# Designing a minibinder against aspartate/glutamate leucyltransferase

The target is aspartate/glutamate leucyltransferase from Thiotrichaceae.

Target sequence: MKLDQPLKIFPTGMHPCSYLPGLIARNAVVDPDYEMTPHVYDYLIQNGFRRSGEQVYRPYCHTCEECVTTRIPVADFTRSKSQRRNWKLNSDLSVEINTAGFREEYLALYQRYLESRHESQDYEGVEKFLLADWCDIDFYEFYSEDESGNKNLIGVAVTDVVKSGLSAVYTFFDPEEGNKRGLGVYAVLWQIEYAKQQQLEYVYPGFWIKDCRKMNYKTRYQPIEGLIKGKWIALEKDA

Starting binder: METIEIEVRASIDEDDGKVMLQVILRKSDDGEEEEYEIELDFDADEDEEFVEDMVELAKNILRQFR

The predicted pose of the binder on its target:
């Protein structure tokens, strides 16, 4: 006997691809009226779905297979030489786990991050982009300590927690100190270590797009798998 | 004995011509049965290869429900 309502999935209309010029993109979207649960969401993640706010979707482009959903099997992960340096450089940071929702102090940090990337138009989009009422969301708060012992919030990783692992939604950080520290890389490394300690299987860092410079770096985490034609296949470093 | 059956049913909404596919997976193990369903909705003129790809996606999702 079926206990859940049917899962409805719709194709979107076609639109220009945001990552690869000249290509046409399309998504498969879960019915926004479906009462999503973390359990169902975990299965969708394992089939290449992600979320943007409340919307659960996966890329399905008409003639393009370039957006590859990835996962890192945390038990097998090893840091590269540069990742070991990054880990050591950030060993002075403390990380706190907030499970109680978005905090007002994140907003200023989020705004500074977006402004540094010339993306400042979406301040009112926090709930639309980062949050979902049905989702178990962790906020990993990265603090640096000044000479007086005061802790300063310099980064936040917004991450969905599901049975199979951690799905990274968005990471934002102080542009000056965060870029100097390589905090974007540290946030991924920290989550891999945390997932391992929590006996989770995977970290899902997002899409990998071979020919898109801002989206082609994920194969630097090894081992990493990509979802290709319904199968999780090992991806080579810097292929 | 465990069996897995997959059924795809098609229907056309006579008011707007949209096509709905029900992809249904039934598991039977020693008299215990489970059923899971994904509904796929398409415009009447949707590309056949895209429809087939979406059905395969639905089947992959359903095989994981337990």
């Amino acid at each position: 006997m079926k206990l859940d309502q049917p899962l409805k999935i719709f194709p979107t209309g076609m639109h220009p691809c945001s990552y690869l010029p000249g290509l046409i993109a399309r998504n498969a979207v879960v019915d926004p009226d479906y009462e999503m649960t973390p359990h169902v969401y975990d299965y969708l993640i394992q089939n290449g779905f992600r979320r943007s706010g409340e919307q659960v979707y996966r890329p399905y482009c008409h003639t393009c297979e370039e957006c590859v959903t990835t996962r890192i099997p945390v038990a097998d992960f090893t840091r590269s030489k540069s990742q070991r340096r990054n880990w050591k450089l950030n060993s002075d940071l403390s990380v706190e786990i907030n499970t109680a929702g978005f905090r007002e102090e994140y907003l200023a940090l989020y705004q500074r991050y977006l402004e540094s990337r010339h993306e400042s138009q979406d301040y009112e989009g926090v709930e639309k982009f980062l949050l979902a009422d049905w989702c178990d969301i962790d906020f990993y708060e990265f603090y640096s300590e000044d000479e007086s012992g005061n802790k300063n919030l310099i980064g936040v990783a917004v991450t969905d927690v599901v049975k199979s692992g951690l799905s990274a939604v968005y990471t934002f950080f102080d542009p000056e100190e965060g870029n100097k520290r390589g905090l974007g890389v540290y946030a991924v490394l920290w989550q891999i270590e945390y997932a391992k300690q929590q006996q989770l299987e995977y970290v899902y860092p997002g899409f990998w797009i071979k020919d898109c410079r801002k989206m082609n770096y994920k194969t630097r985490y090894q081992p990493i798998e990509g979802l290709i034609k319904g199968k999780w296949i090992a991806l080579e470093k810097d292929a | 004995m465990e069996t897995i059956e997959i059924e795809v049913r098609a229907s056309i909404d006579e008011d707007d011509g949209k096509v709905m596919l029900q992809v249904i997976l039934r598991k039977s193990d020693d008299g215990e049965e489970e059923e899971y369903e994904i509904e796929l909705d398409f415009d009447a003129d949707e590309d056949e290869e895209f429809v087939e790809d979406m059905v395969e996606l639905a089947k992959n999702i359903l095989r994981q429900f337990r």

Every structure and every change in binding described here is a computer prediction, not a measurement.

## Glu46Ala and Phe65Leu

The starting binder is our first reference, the design to beat. What happens if we shorten two of its side chains, with Glu46Ala in a loop and Phe65Leu in the helix?

Result: The candidate comes out behind in the prediction. In the reference, Glu46 forms a salt bridge with target Arg26 and Phe65 rests against target Tyr43. Alanine cannot make that bridge, but the candidate has no reliable placement, so the cause is uncertain.

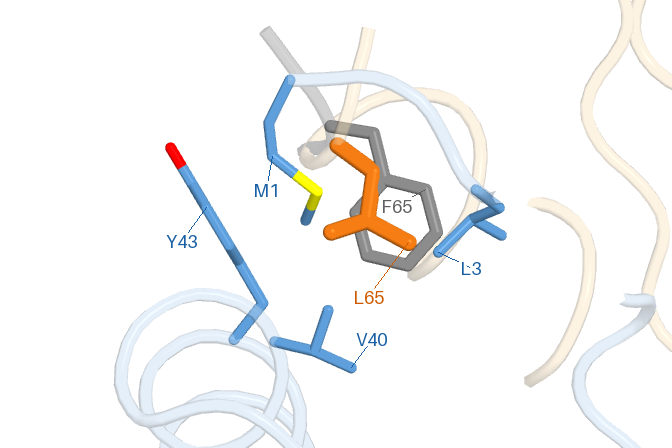
Phe65Leu, with the old side chain in gray, the new one in orange, and target Met1, Leu3, Val40 and Tyr43 in blue. In every panel, a dashed line is a polar contact in that particular model; some don't hold up in repeat predictions, and the text doesn't count them.

## Glu46Leu and Leu57Phe

What if the loop takes Glu46Leu and the helix takes Leu57Phe?

Result: The pair is predicted to diminish binding greatly. It removes the charge facing target Arg26 and enlarges a side chain lying against target Phe49 and Arg58. Either could matter, and no dependable complex emerges to tell us which.

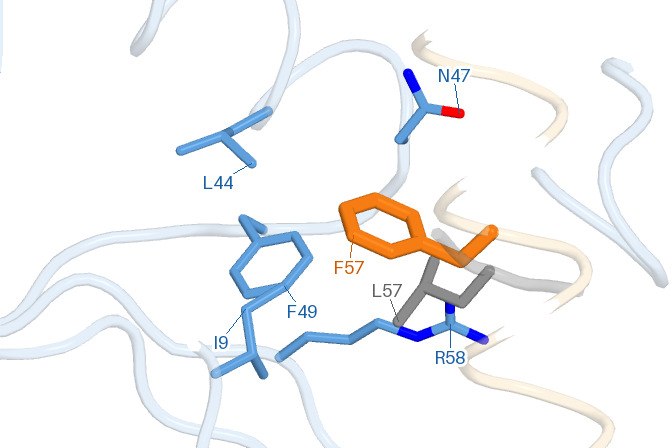
Leu57Phe beside target Leu44, Asn47, Phe49 and Arg58.

## Leu40Tyr and Asp41Ala

How does the binder's third strand respond to Leu40Tyr and Asp41Ala?

Result: This candidate falls behind in the prediction. Leu40 originally touches target Ile9, and Asp41 touches target Phe10. One side chain grows while the other loses its charge, but their new contacts cannot be modelled with confidence.

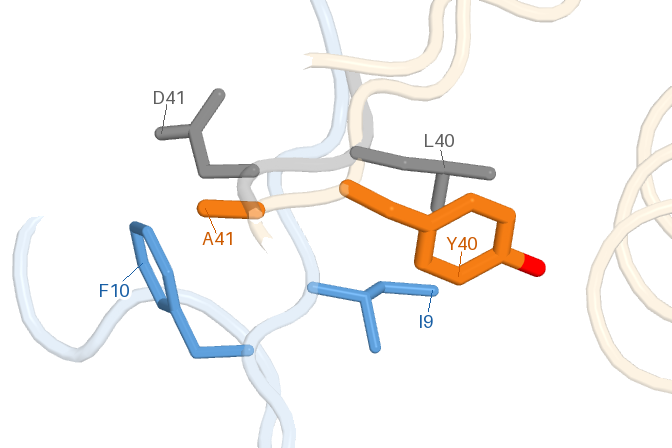
Leu40Tyr and Asp41Ala with target Ile9 and Phe10.

## Phe65Met

What does Phe65Met do, exchanging a rigid ring in the helix for a flexible chain?

Result: Predicted binding is about the same, so the reference stays. Methionine keeps the contact with target Tyr43 and also reaches target Leu3. Meanwhile, binder Leu57 leaves target Arg58, and binder Gln64 loses its backbone hydrogen bond to Tyr43. The gain and losses may cancel.

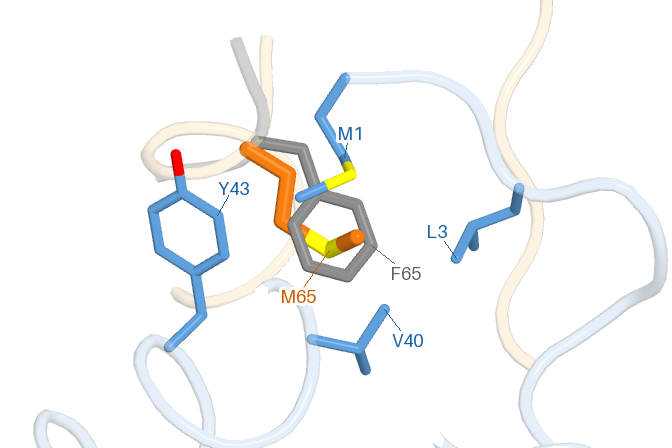
Phe65Met among target Met1, Leu3, Val40 and Tyr43.

## Leu57Tyr

What do you expect from Leu57Tyr alone, in the middle of the helix?

Result: It comes out far behind in the prediction. Leucine sits against target Phe49 and Arg58, whereas the tyrosine variant cannot be placed reliably. Together with the earlier phenylalanine candidate, this suggests little room for an aromatic ring.

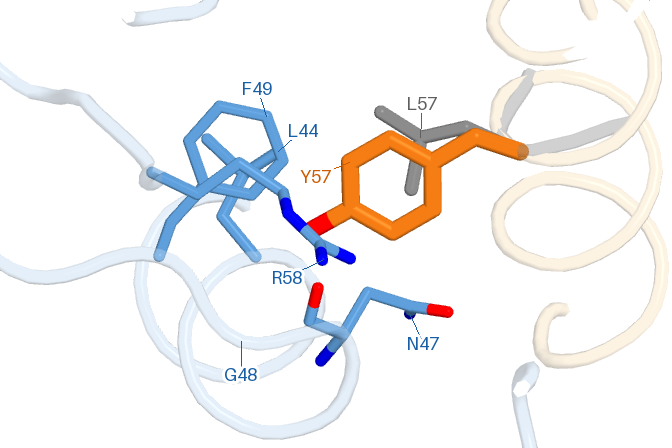
Leu57Tyr laid onto the reference's pose, near target Asn47, Phe49 and Arg58.

## Glu39Leu and Phe50Met

Suppose we combine Glu39Leu in the strand with Phe50Met in the helix. Which way does the prediction move?

Result: The edits are predicted to boost binding greatly, and this candidate becomes the reference. Like the glutamate, Leu39 touches target Pro6 and Lys8 while its backbone hydrogen-bonds with that of target Leu7 and Ile9. Leucine may better suit the proline ring and lysine's hydrocarbon stem.

Met50 gives up phenylalanine's contacts with target Pro11 and Arg26, stays against target Tyr60, adds a backbone hydrogen bond to it and reaches target His62. Elsewhere, binder Asp41 trades target Phe10 for a salt bridge with Lys8. Neither edit can be credited separately.

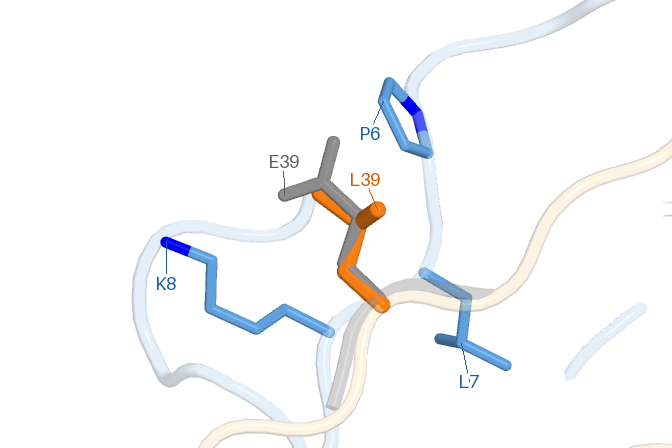
Glu39Leu alongside target Pro6, Leu7 and Lys8.

## Leu39Ile and Val51Trp

What follows from Leu39Ile in the strand and Val51Trp in the helix?

Result: The candidate lands far behind in the prediction. Isoleucine moves the branch point of the side chain facing target Pro6 and Lys8, and tryptophan adds bulk where valine only grazes target Tyr60. Crowding is plausible, but there is no trustworthy complex to confirm it.

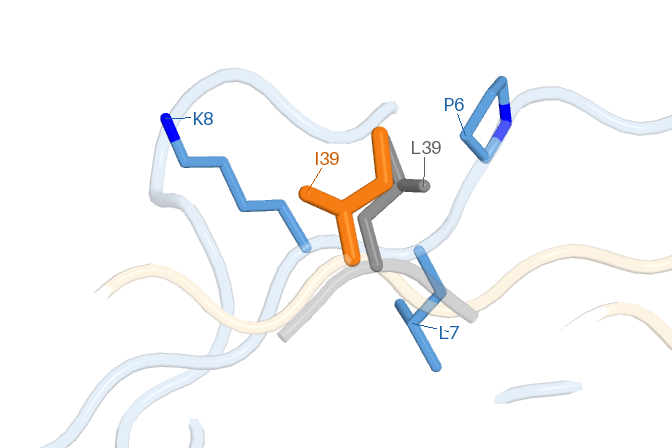
Leu39Ile with target Pro6, Leu7 and Lys8.

## Tyr36Asn and Asp41Glu

How do two edits along the third strand, Tyr36Asn and Asp41Glu, fare together?

Result: They come out ahead in the prediction, and both enter the reference. Tyr36 only brushes target Lys2 and Leu3, whereas Asn36 nestles against both and hydrogen-bonds to the backbone of target Met1 and Leu3. Glu41 keeps aspartate's salt bridge with target Lys8, and binder Glu37 gains a backbone hydrogen bond with target Leu7. A small amide may help secure the target's N-terminus, though the two edits are not separated.

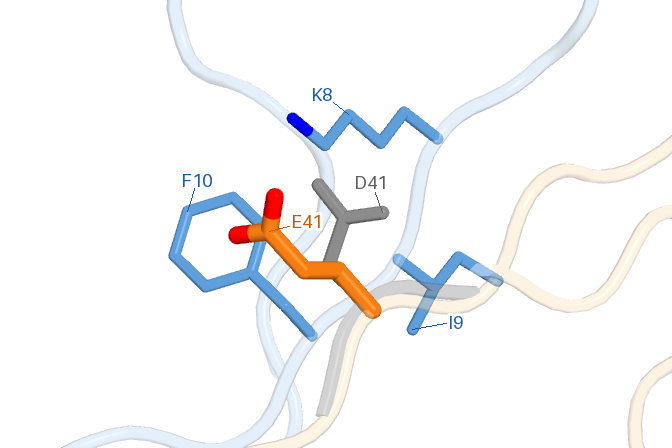
Asp41Glu next to target Lys8, Ile9 and Phe10.

## Leu40His

What happens when Leu40His puts a polar ring on the same strand?

Result: This edit is predicted to diminish binding sharply. Leu40 now makes only glancing contact with target Ile9, yet the histidine variant has no convincing bound arrangement. So light a contact hardly explains the loss; perhaps leucine supports the binder's own fold.

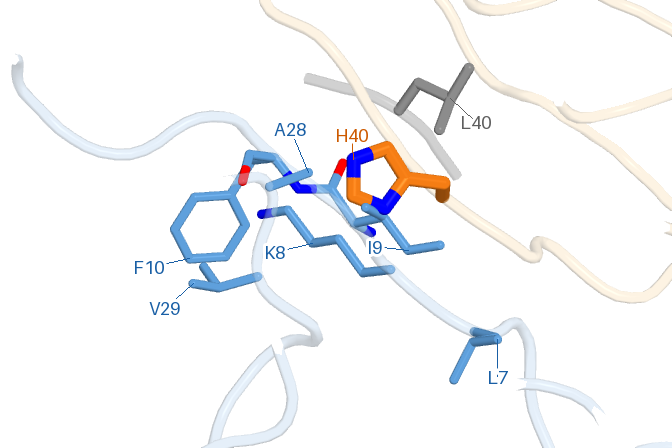
Leu40His laid onto the reference's pose, near target Leu7, Ile9 and Ala28.

## Leu39Glu and Met50Phe

What if Leu39Glu and Met50Phe restore two starting residues?

Result: The reversal comes out far behind in the prediction. Glu39 keeps leucine's partners, while Phe50 regains target Pro11 and Arg26 but lacks methionine's backbone hydrogen bond to target Tyr60. This supports Leu39 and Met50 as a pair, and shows that touching more residues need not help.

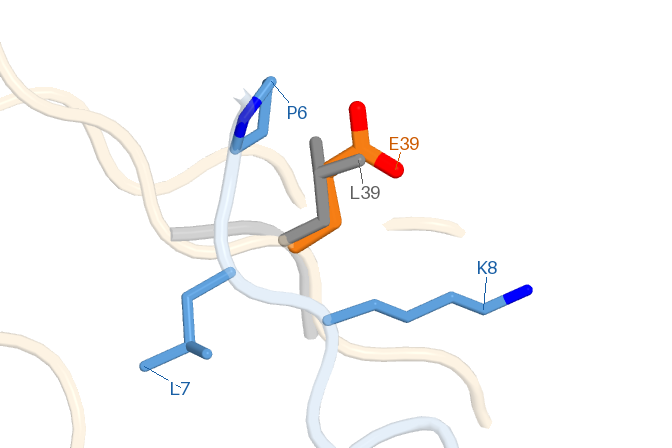
Leu39Glu facing target Pro6, Leu7 and Lys8.

## Glu41Asp and Gln64Thr

How does shortening two polar side chains, with Glu41Asp in the strand and Gln64Thr in the helix, play out?

Result: Binding is predicted to diminish greatly. Asp41 retains the salt bridge with target Lys8. Thr64 still hydrogen-bonds to target Asn47, but merely touches target Gln46, to which glutamine also bonds. Binder Glu34 and Asp47 lose target Lys2 and His62, respectively. Reach may matter at either edited position.

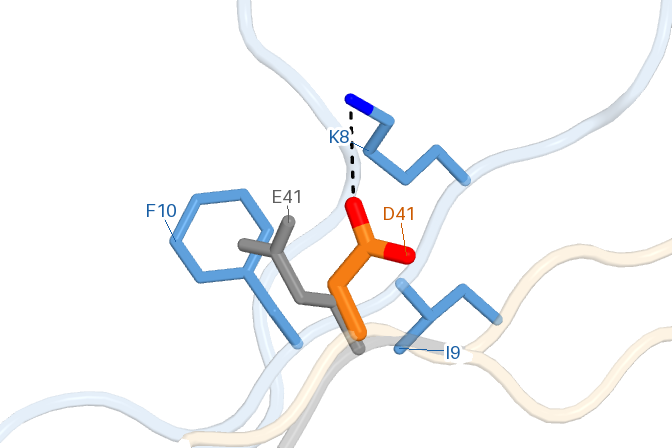
Glu41Asp beside target Lys8, Ile9 and Phe10.

## Leu40Val

What about Leu40Val, which keeps this strand position hydrophobic but makes it smaller?

Result: Valine comes out behind in the prediction. Both residues only skim target Ile9, so the contacts offer no explanation. With tyrosine and histidine also appearing in losing candidates, leucine's particular shape may be what counts.

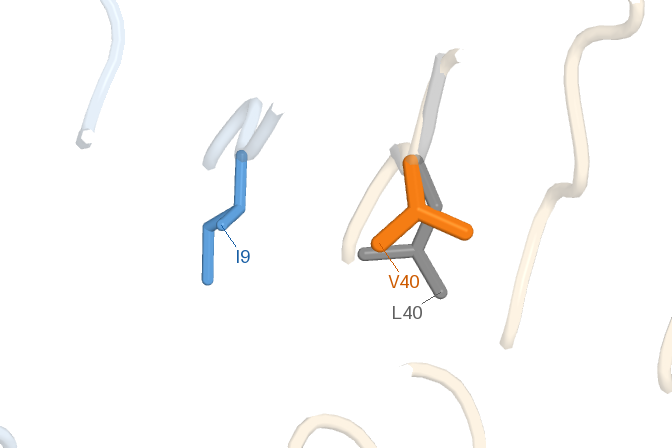
Leu40Val near target Ile9.

## Phe65Met on the current reference

The reference has changed since we first met Phe65Met. What does that helix edit do now?

Result: It is predicted to boost binding and is carried forward. Phe65 here touches target Met1, Leu3, Val40 and Tyr43. Met65 lets go of Val40, keeps the others and adds a hydrogen bond between its backbone and that of Met1. Since the same edit is neutral in the starting binder, its benefit seems to depend on the intervening edits, perhaps on Asn36 holding the target's N-terminus nearby.

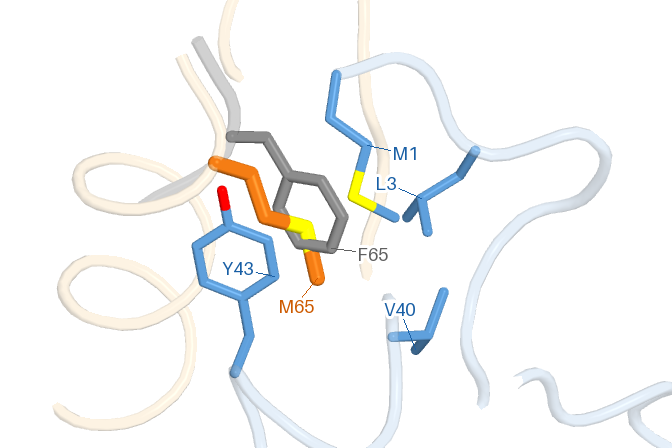
Phe65Met with target Met1, Leu3, Val40 and Tyr43.

## Glu37Leu and Met54Arg

What if Glu37Leu removes a charge from the strand while Met54Arg adds one to the helix?

Result: In the prediction, this candidate is far behind. Leu37 preserves glutamate's contacts with target Pro6 and Leu7. Arg54 stays by target Tyr60 and hydrogen-bonds to the backbone of target Ile9, but loses methionine's nonpolar contacts with Ile9 and target Ala28. A charge in this hydrophobic patch is a likely, though unproven, cost.

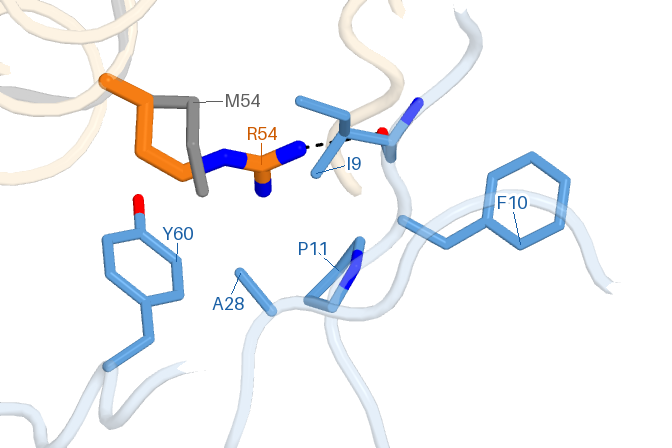
Met54Arg among target Ile9, Ala28 and Tyr60.

## Met50Phe and Met54Phe

How does the helix do with two aromatic rings, from Met50Phe and Met54Phe?

Result: Together they are predicted to diminish binding substantially. Both rings reach target Pro11, with Phe50 adding target Arg26 and Phe54 adding target Phe10. However, the backbone hydrogen bonds from binder position 50 to target Tyr60 and from binder Met65 to target Met1 disappear. The rigid rings may shift how the helix sits.

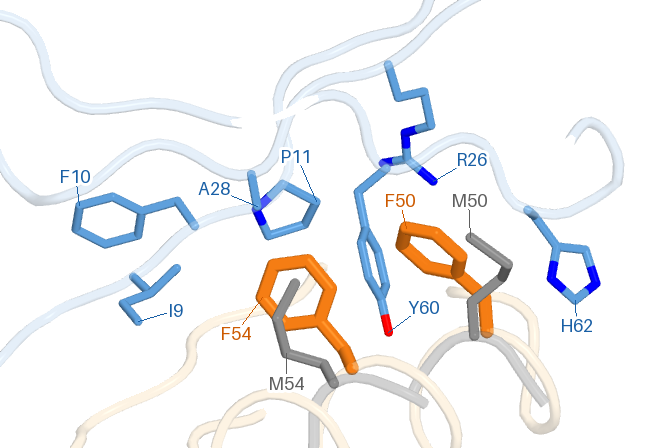
Met50Phe and Met54Phe with target Ile9, Pro11, Arg26 and Tyr60.

## Asn36Tyr and Ile61His

Where do Asn36Tyr in the strand and Ile61His in the helix take us?

Result: They put the candidate far behind in the prediction. Tyr36 loses asparagine's hydrogen bonds to target Met1 and Leu3 and finds no lasting partner. His61 meets target Leu7, Tyr43 and Leu44 instead of target Asn47, and binder Met65 parts from Met1. A released N-terminus and a polar ring among hydrophobic neighbours could both contribute.

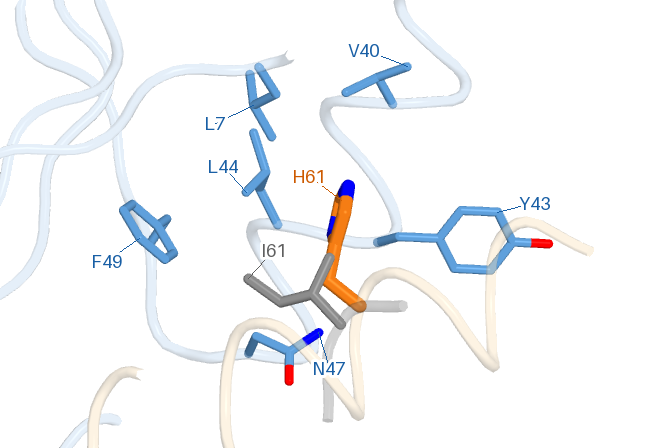
Ile61His near target Leu7, Tyr43, Leu44 and Asn47.

## Glu37Tyr and Asn60Gln

What would you guess for Glu37Tyr in the strand with Asn60Gln in the helix?

Result: The combination is predicted to diminish binding. Gln60 hydrogen-bonds to target Asn47 and the backbone of target Gly230, both of which asparagine scarcely reaches. Tyr37 stays against target Pro6 but loses the backbone hydrogen bond with target Leu7. Weaker strand pairing may outweigh the new bonds.

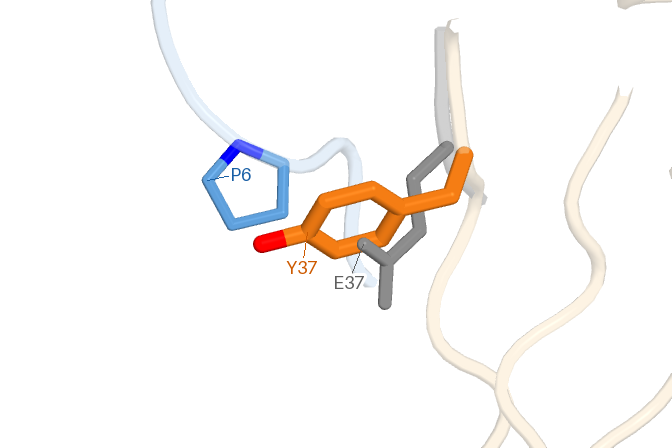
Glu37Tyr beside target Pro6.

## Glu37Tyr and Ile61His

What happens when Glu37Tyr is paired with Ile61His instead?

Result: This candidate comes out far behind in the prediction. In the reference, Glu37 engages target Pro6 and Leu7, and Ile61 touches target Asn47. The new complex is too uncertain to interpret, and neither edit is tested alone.

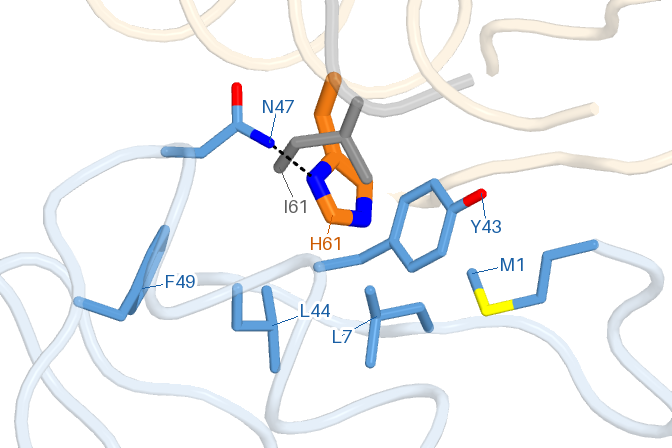
Ile61His with target Leu7, Tyr43, Asn47 and Phe49.

## The final design

The best design is the candidate from the second Phe65Met test. It carries Tyr36Asn, Glu39Leu, Asp41Glu, Phe50Met and Phe65Met, and comes out far ahead of the start in the prediction, with a confidently modelled interface.

Final sequence: METIEIEVRASIDEDDGKVMLQVILRKSDDGEEEENEILLEFDADEDEEMVEDMVELAKNILRQMR

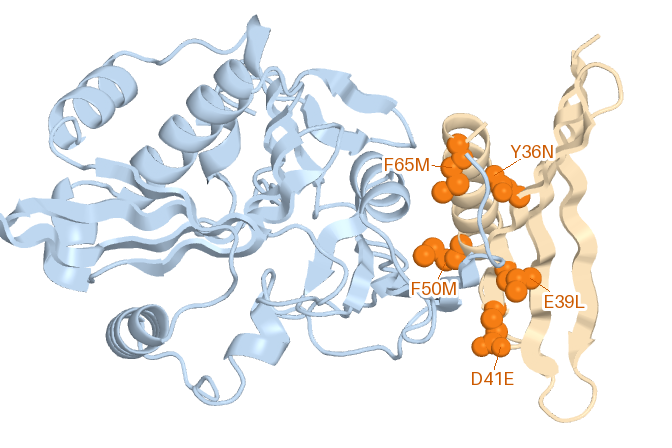
The whole final complex, with the target in pale blue, the binder in pale orange and side chains that differ from the start as orange spheres.

## What does this target want from a binder?

The predictions favor a strand whose backbone, at binder positions 37, 39 and 41, pairs with target Leu7 and Ile9. Along it, they favor a small amide at 36 for the target's N-terminal backbone, leucine at 39 against target Pro6 and Lys8, and glutamate at 41 for that lysine's charge. Leucine is preferred at 40 despite its light contact.

On the helix, they favor flexible, nonpolar methionines: at 50 by target Tyr60 and His62, at 54 by target Ile9 and Ala28, and, with the other retained edits present, at 65 by target Met1, Leu3 and Tyr43. Binder Leu57, Ile61 and Gln64 gather around target Asn47, while Glu46 in the binder's loop pairs with target Arg26.

The clearest things to avoid are tyrosine at 57 and histidine or valine at 40, each tested alone. Paired edits also argue, less firmly, against aromatic rings at 36, 37, 50, 51 and 54, arginine at 54 and histidine at 61. Overall, the predictions tend to favor preserving backbone hydrogen bonds over adding bulk for extra contact.